# A minibinder against a Roadblock/LAMTOR2 domain protein

## The starting complex

The starting design was an 84-residue minibinder against a Roadblock/LAMTOR2 domain-containing protein from unclassified Planctomycetota. All structures and binding outcomes described here were computed, not measured.

Target: MNIYESLSSPSFTMNEQIARQVFDTVPEGGPLVLIMDRHGNRWPSNSDQFARLNISESLLEELCAKIDDGDEPIITQVHEYSIVAAGLATEQRDCGCILIAVPQSSPESTFSNVDLIEMLLGQFNVIARLIEKNNLLYEAQLRHYRVGAQSAIASN

Starting binder: MIIFRRKRMSKEKVKELLEYWKPHIKKFLKNLVYSNPEARDLSDDDKEDLVDKLYDYYIELMDDIFADGDGDVYRIYLILERKR

Structure prediction before any mutation:
Amino acid sequence: MNIYESLSSPSFTMNEQIARQVFDTVPEGGPLVLIMDRHGNRWPSNSDQFARLNISESLLEELCAKIDDGDEPIITQVHEYSIVAAGLATEQRDCGCILIAVPQSSPESTFSNVDLIEMLLGQFNVIARLIEKNNLLYEAQLRHYRVGAQSAIASN
Amino acid sequence: MIIFRRKRMSKEKVKELLEYWKPHIKKFLKNLVYSNPEARDLSDDDKEDLVDKLYDYYIELMDDIFADGDGDVYRIYLILERKR
């Protein structure tokens, strides 16, 4: 057992299981979603379909860098997809980027129907804050449990 | 520089989308709380209370982002143009 608060480590804030549950909130037949953190982890909503987008590493790095500079969502075109990228942040830190890929669309067409995109971008940022808050609440609860258990077990 | 500007969603549209998302978000939060091994010592009643508190927080944050549009009535999106 790690008594130095390992539960609050950056590797716990997002993982495959949580990302899957986040993707389950996207409407059926909805856009493809990619979550990227600052440690190089990436969670696509559909790995095969995202691989077919053939988005270069240099583009992903450019999108994240421009978002870090300005915080405004960015729209670009890759083949027949519109890519919308935005920052992902919690109250404590910037957490990386989120990408939404809309098939058979242009930036102009995607922007004309942007209500779902705006809701998803906002919702995912709120979900990141909820994940962080849930982890912090569990840290506090676990700390009280450990103190009580250590007192009951150990007269060490 | 190429930018897109769009007026914020109406409060009626935001409310409609939040009602659509409510069961999906509650399912997400329930899974988040119940699947965390660190929560195993919480009773089911305590877990459900936490889910309810997280949902209230979700609504507060969503209202802050979307429904409280007293300032800007538009969103700005930037176009990243790529040379071929």

The binder's two helices lay along a largely hydrophobic target helix, from about D115 to Y138. Its first strand rested near target F111, and its second paired with the target backbone at P73 and I75. Each round's substitutions were made in the working design, the best binder up to that point.

## The strands and helical face

In round 1, R6L+Y20R+Y57N+R75Q lowered predicted affinity sharply. Binder R6 had lain against target F111 and V114, R75 against E118, and Y57 had hydrogen-bonded to E91, while Y20 grazed P27. The variant could not be placed reliably, leaving the cause unresolved.

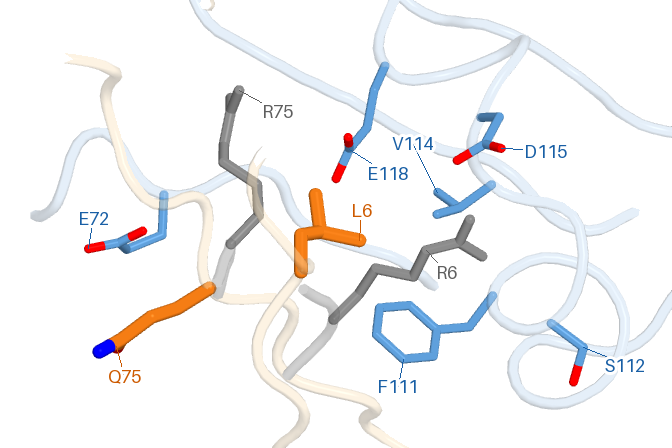
R6L and R75Q overlaid on the earlier pose near target F111, V114 and E118, with old side chains gray, new ones orange and target residues blue. Each close-up shows one of several predicted models, with close polar atoms joined by dashes; the text follows the consensus of the predictions, so the two can differ.

Round 2 combined F4E+W21H+M62N+L78M, and predicted affinity fell steeply, with no dependable binding mode. Binder F4 had covered target I75 and F111, while W21 and M62 met M119 and Q123. Putting polar groups on these largely nonpolar surfaces plausibly contributed.

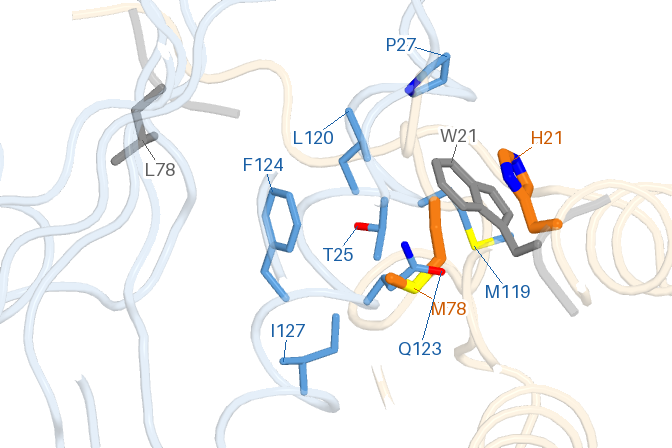
W21H and L78M overlaid on the earlier pose, with target P27, M119, L120 and Q123.

With F4G+F28W+F66H+I76L in round 3, predicted affinity dropped far and the pose was uncertain. The substitutions altered the binder rings that had met target F111 (F4), I127 and I131 (F28), and M119 (F66), so none could be blamed individually.

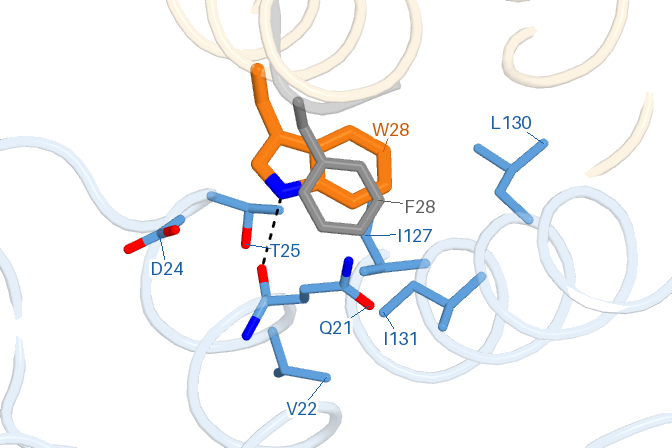
F28W beside target Q21, I127 and I131.

## Around target D115 and M119

Round 4 tested M9N, and predicted affinity fell. The binder's loop methionine had packed against target D115 and M119, whereas the shorter, polar asparagine only brushed D115 and E118.

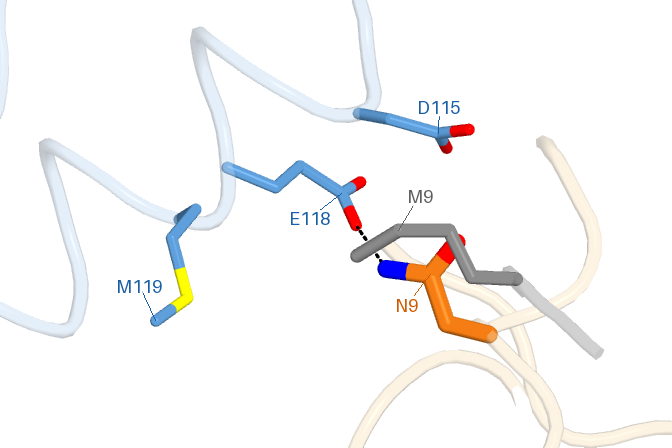
M9N with target D115, E118 and M119.

M9H, in round 5, also lowered predicted affinity. Histidine grazed target D115 and no longer met M119. Together, the two rounds suggested that this spot suited a flexible, nonpolar side chain.

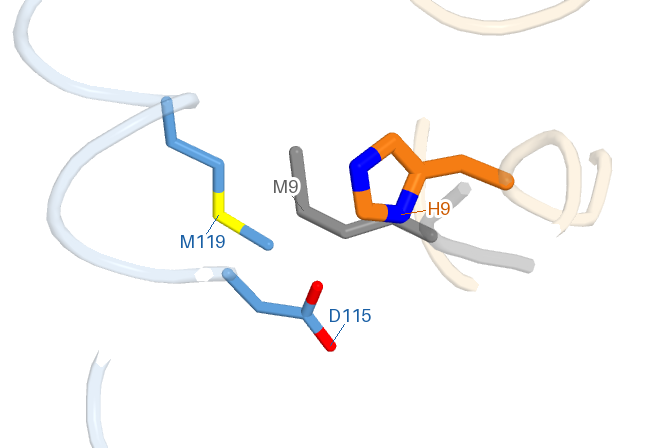
M9H near target D115 and M119, with the old binder overlaid on the new pose.

Round 6 introduced M9K+V14M+F28V+L32H, and predicted affinity fell heavily. Binder K9 formed salt bridges with target D115 and E118, and M14 reached M119. However, the pose shifted, V28 lacked the old ring's contacts with target I127 and I131, and H32 only skimmed I131. Lost hydrophobic packing may have outweighed the new charge pairs.

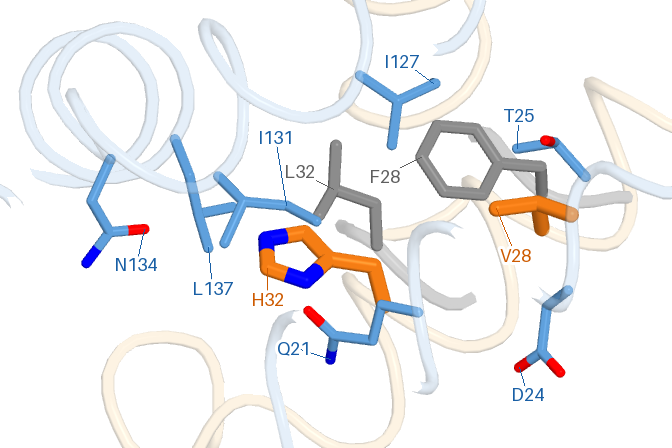
F28V and L32H with target D24, T25, I127 and I131.

After F66R in round 7, predicted affinity declined. The phenylalanine on the binder's second helix had covered target E118, M119 and G122, but arginine found no lasting partner despite the nearby acid. Glycine leaves the helix surface exposed, which probably suited a flat ring.

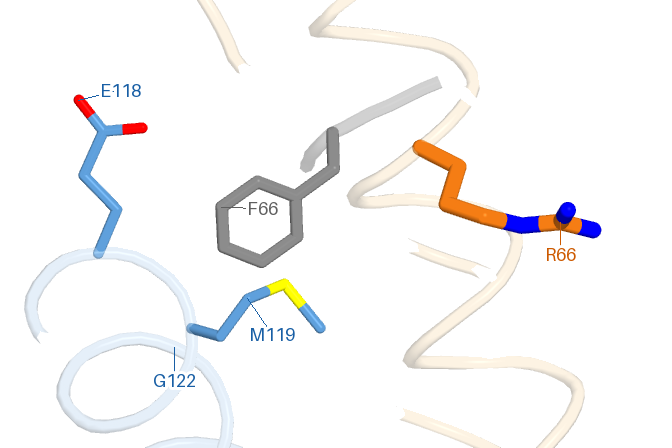
F66R beside target E118, M119 and G122.

## Along the binder helices

Round 8 made E38M+Y57Q+Y58L+R82T, bringing a large fall in predicted affinity and no reliable pose. Binder Y57 and Y58 had both packed against target L130 and hydrogen-bonded to E91 and Q123, respectively. Losing both rings was a possible cause, inseparable from the two loop substitutions.

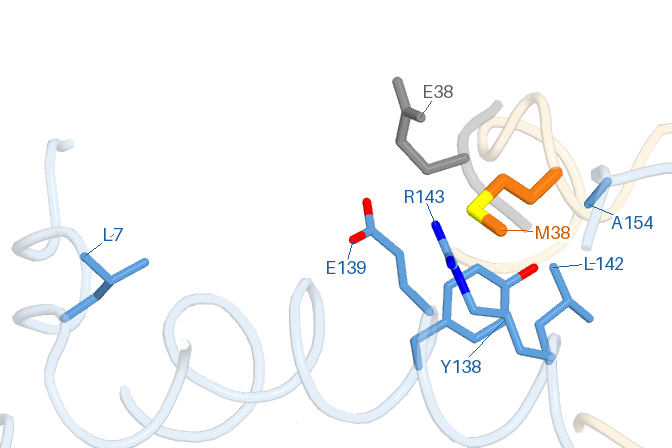
E38M near target Y138 and L142.

I25V alone, in round 9, cut predicted affinity sharply. Isoleucine on the binder's first helix had rested against target Q123. Valine, one carbon smaller, scarcely reached it, and the pose shifted. The extra bulk may have helped seat the helix.

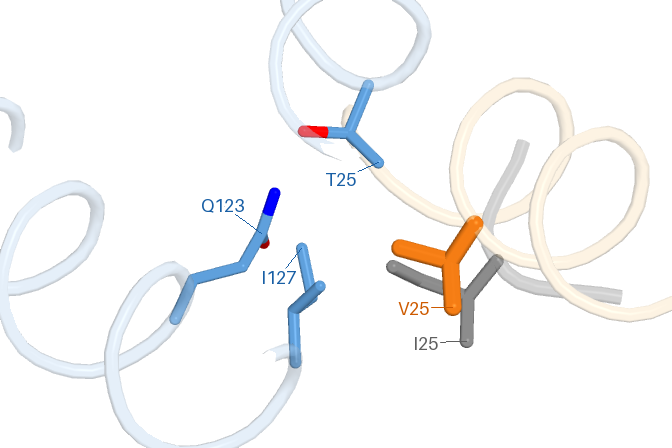
I25V with target T25, Q123 and I127.

For Y20S+F28Y+A39S+L78Q in round 10, predicted affinity fell markedly, and the binder had no trustworthy placement. Polar groups had been added where binder F28 met target I127 and I131, A39 met Y138, and L78 lay along the target strand. Burying them may have been costly.

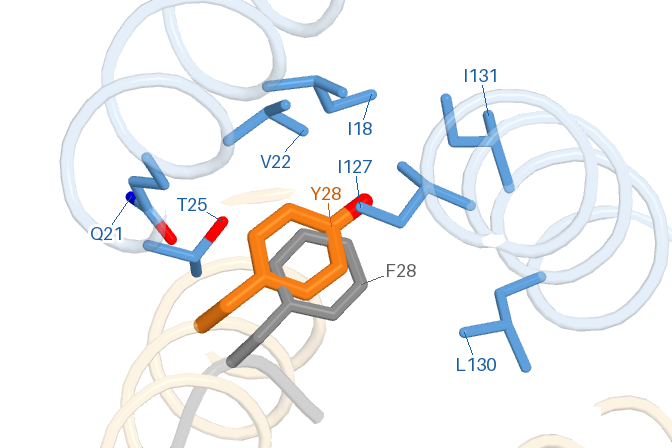
F28Y beside target Q21, I127 and I131.

Round 11 tested W21F, and predicted affinity rose. Binder F21 retained the tryptophan's partners, target P27, L116, M119, L120 and Q123, while binder L17 gained contact with D115 and H24 with T25. The smaller, wholly nonpolar ring perhaps let the first helix settle better. This variant became the working design.

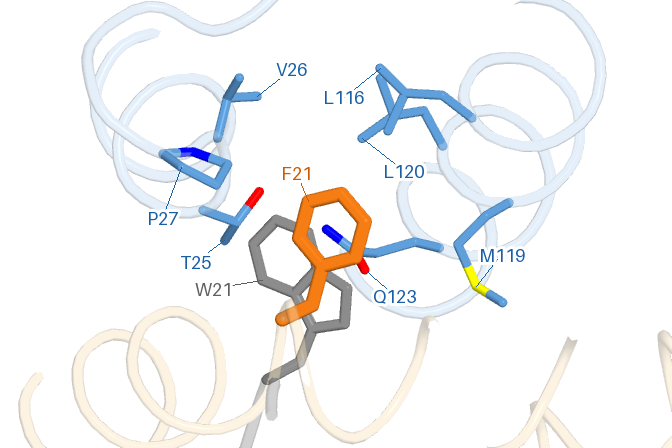
W21F among target P27, L116, M119, L120 and Q123.

## The loops and strand pairing

R82K, in round 12, left predicted affinity essentially unchanged and was not kept. The arginine near the binder's C-terminus had touched target L59 and hydrogen-bonded to the Q77 backbone. Lysine maintained neither contact, suggesting that they contributed little.

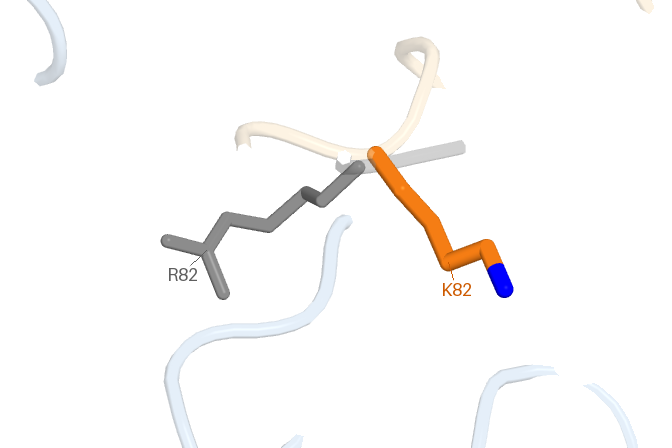
R82K, with the old binder overlaid on the new pose and no target residue near enough to draw.

In round 13, L18M+V33W+L54V+L78V held predicted affinity about level and was not adopted. Binder M18 still met target M119, W33 newly reached N134 and L137, and position 54 remained out of steady contact. V78 preserved the hydrogen bonds to target P73 and I75, as expected for pairing through the backbone.

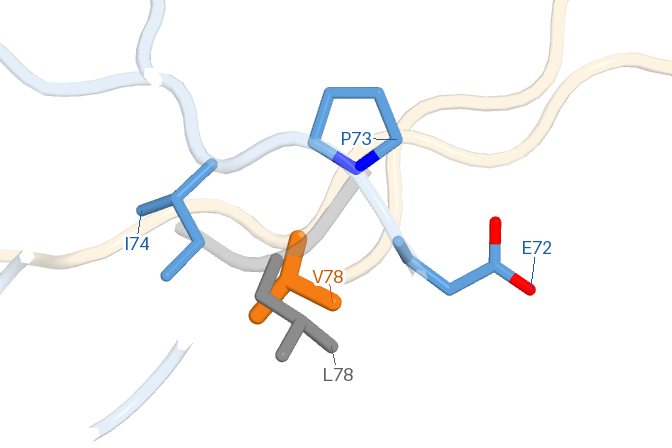
L78V alongside target E72, P73 and I74.

Round 14 tried N36E, with no appreciable change in predicted affinity. The longer loop side chain packed against target Y138, which asparagine had only grazed, but binder M9 lost contact with M119. The working design stayed as it was.

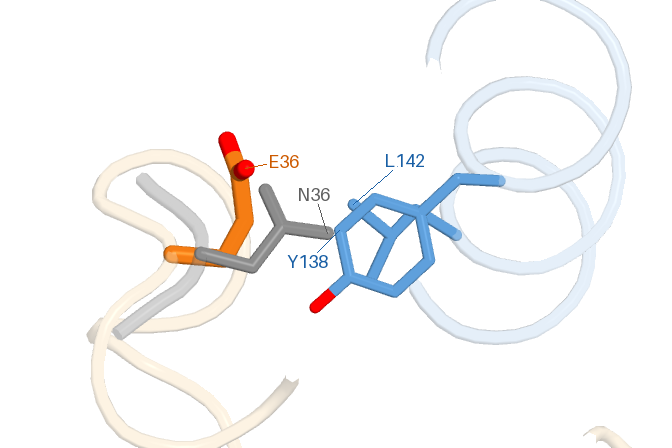
N36E near target Y138 and L142, with the old binder overlaid on the new pose.

## The helical surface and its margins

With I2P+H24Y+F28W+L61M in round 15, predicted affinity rose. Binder W28 kept the phenylalanine's contacts, added target L130 and hydrogen-bonded to Q21. M61 extended from target V126 to R129 and L130, Y24 retained T25 and P27, and P2 stayed clear of the target. Broader coverage of L130 was a plausible reason, although no substitution was isolated, and F28W had accompanied a steep fall in round 3 with different partners. All four were carried forward.

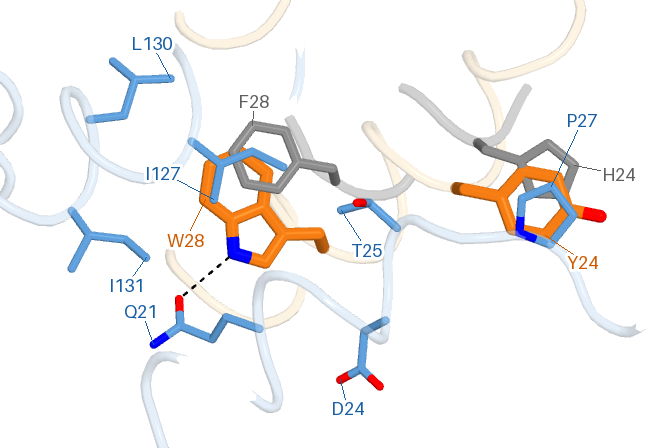
F28W and H24Y with target Q21, T25, P27, I127, L130 and I131.

Round 16 made Y57E, and predicted affinity held steady. On the binder's second helix, glutamate kept contact with target L130 and traded packing on L137 for a salt bridge with K133. The exchange appeared roughly even and was not retained.

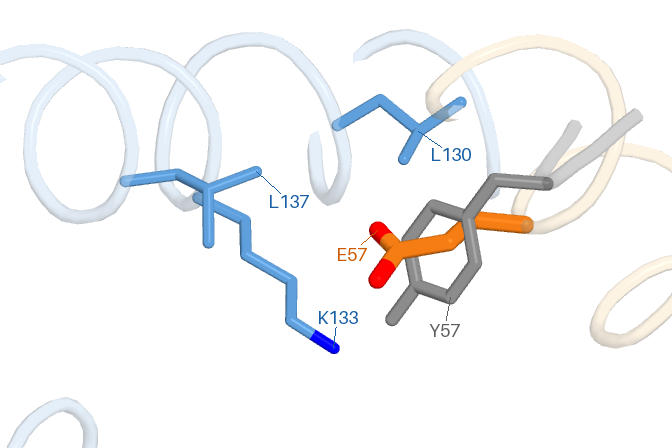
Y57E beside target L130, K133 and L137.

K7Y, in round 17, reduced predicted affinity. The lysine on the binder's first strand had made no persistent contact, whereas tyrosine packed against and hydrogen-bonded to target D115. The pose shifted, however, and binder R6 lost its D115 salt bridge and V114 contact. The new interaction apparently displaced more useful ones.

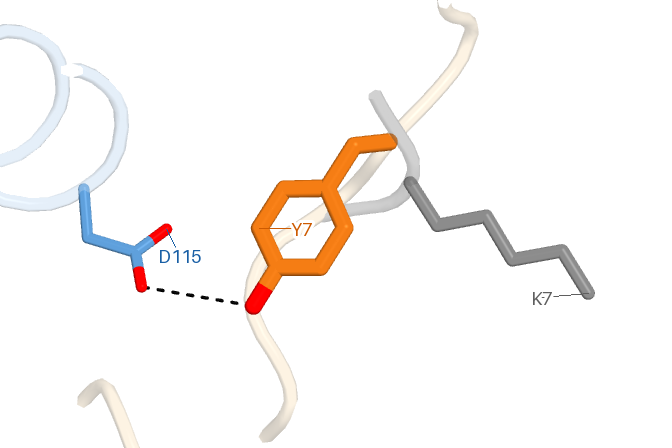
K7Y near target D115, with the old binder overlaid on the new pose.

Round 18 introduced E38L, and predicted affinity fell. Leucine in the binder's loop packed against target Y138 and L142, which glutamate had only brushed, so local contacts did not explain the decline. Elsewhere, binder F4 parted from target V114 and M9 from M119.

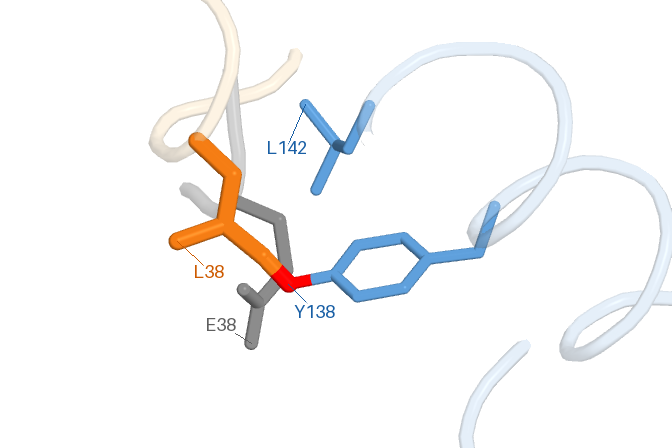
E38L beside target Y138 and L142.

## The final complex

The best design was that of round 15, carrying I2P+W21F+H24Y+F28W+L61M. Its predicted affinity was far above the starting design's, and its interface was modelled with confidence.

Final binder: MPIFRRKRMSKEKVKELLEYFKPYIKKWLKNLVYSNPEARDLSDDDKEDLVDKLYDYYIEMMDDIFADGDGDVYRIYLILERKR

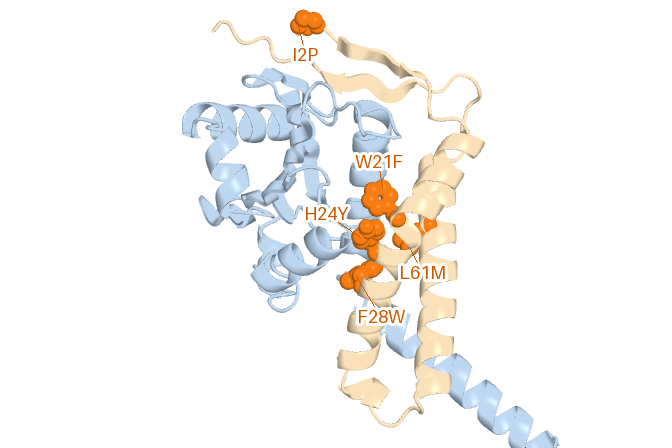
The final complex, with the target pale blue, the binder pale orange and side chains that differ from the start as orange spheres.

## What the target wants from a binder

The predictions favored well-fitted hydrophobic coverage of the target helix from M119 to I131. Single substitutions supported phenylalanine over tryptophan at binder position 21, against target P27, L116 and L120, and isoleucine over valine at 25, against Q123. They also favored methionine at 9 and phenylalanine at 66, both beside M119. Tryptophan at 28 and methionine at 61, around target L130, were supported only as part of a combination.

The best model also retained binder R6 and R75 against the acidic target residues D115 and E118, and backbone pairing through binder positions 78 and 80. Positions 36, 57 and 82 tolerated the polar alternatives tested singly.

The predictions argued against polar replacements at 9 and 66, reduced bulk at 25, tyrosine at 7 and leucine at 38. Added contacts at the margins brought no predicted gain when existing ones were lost.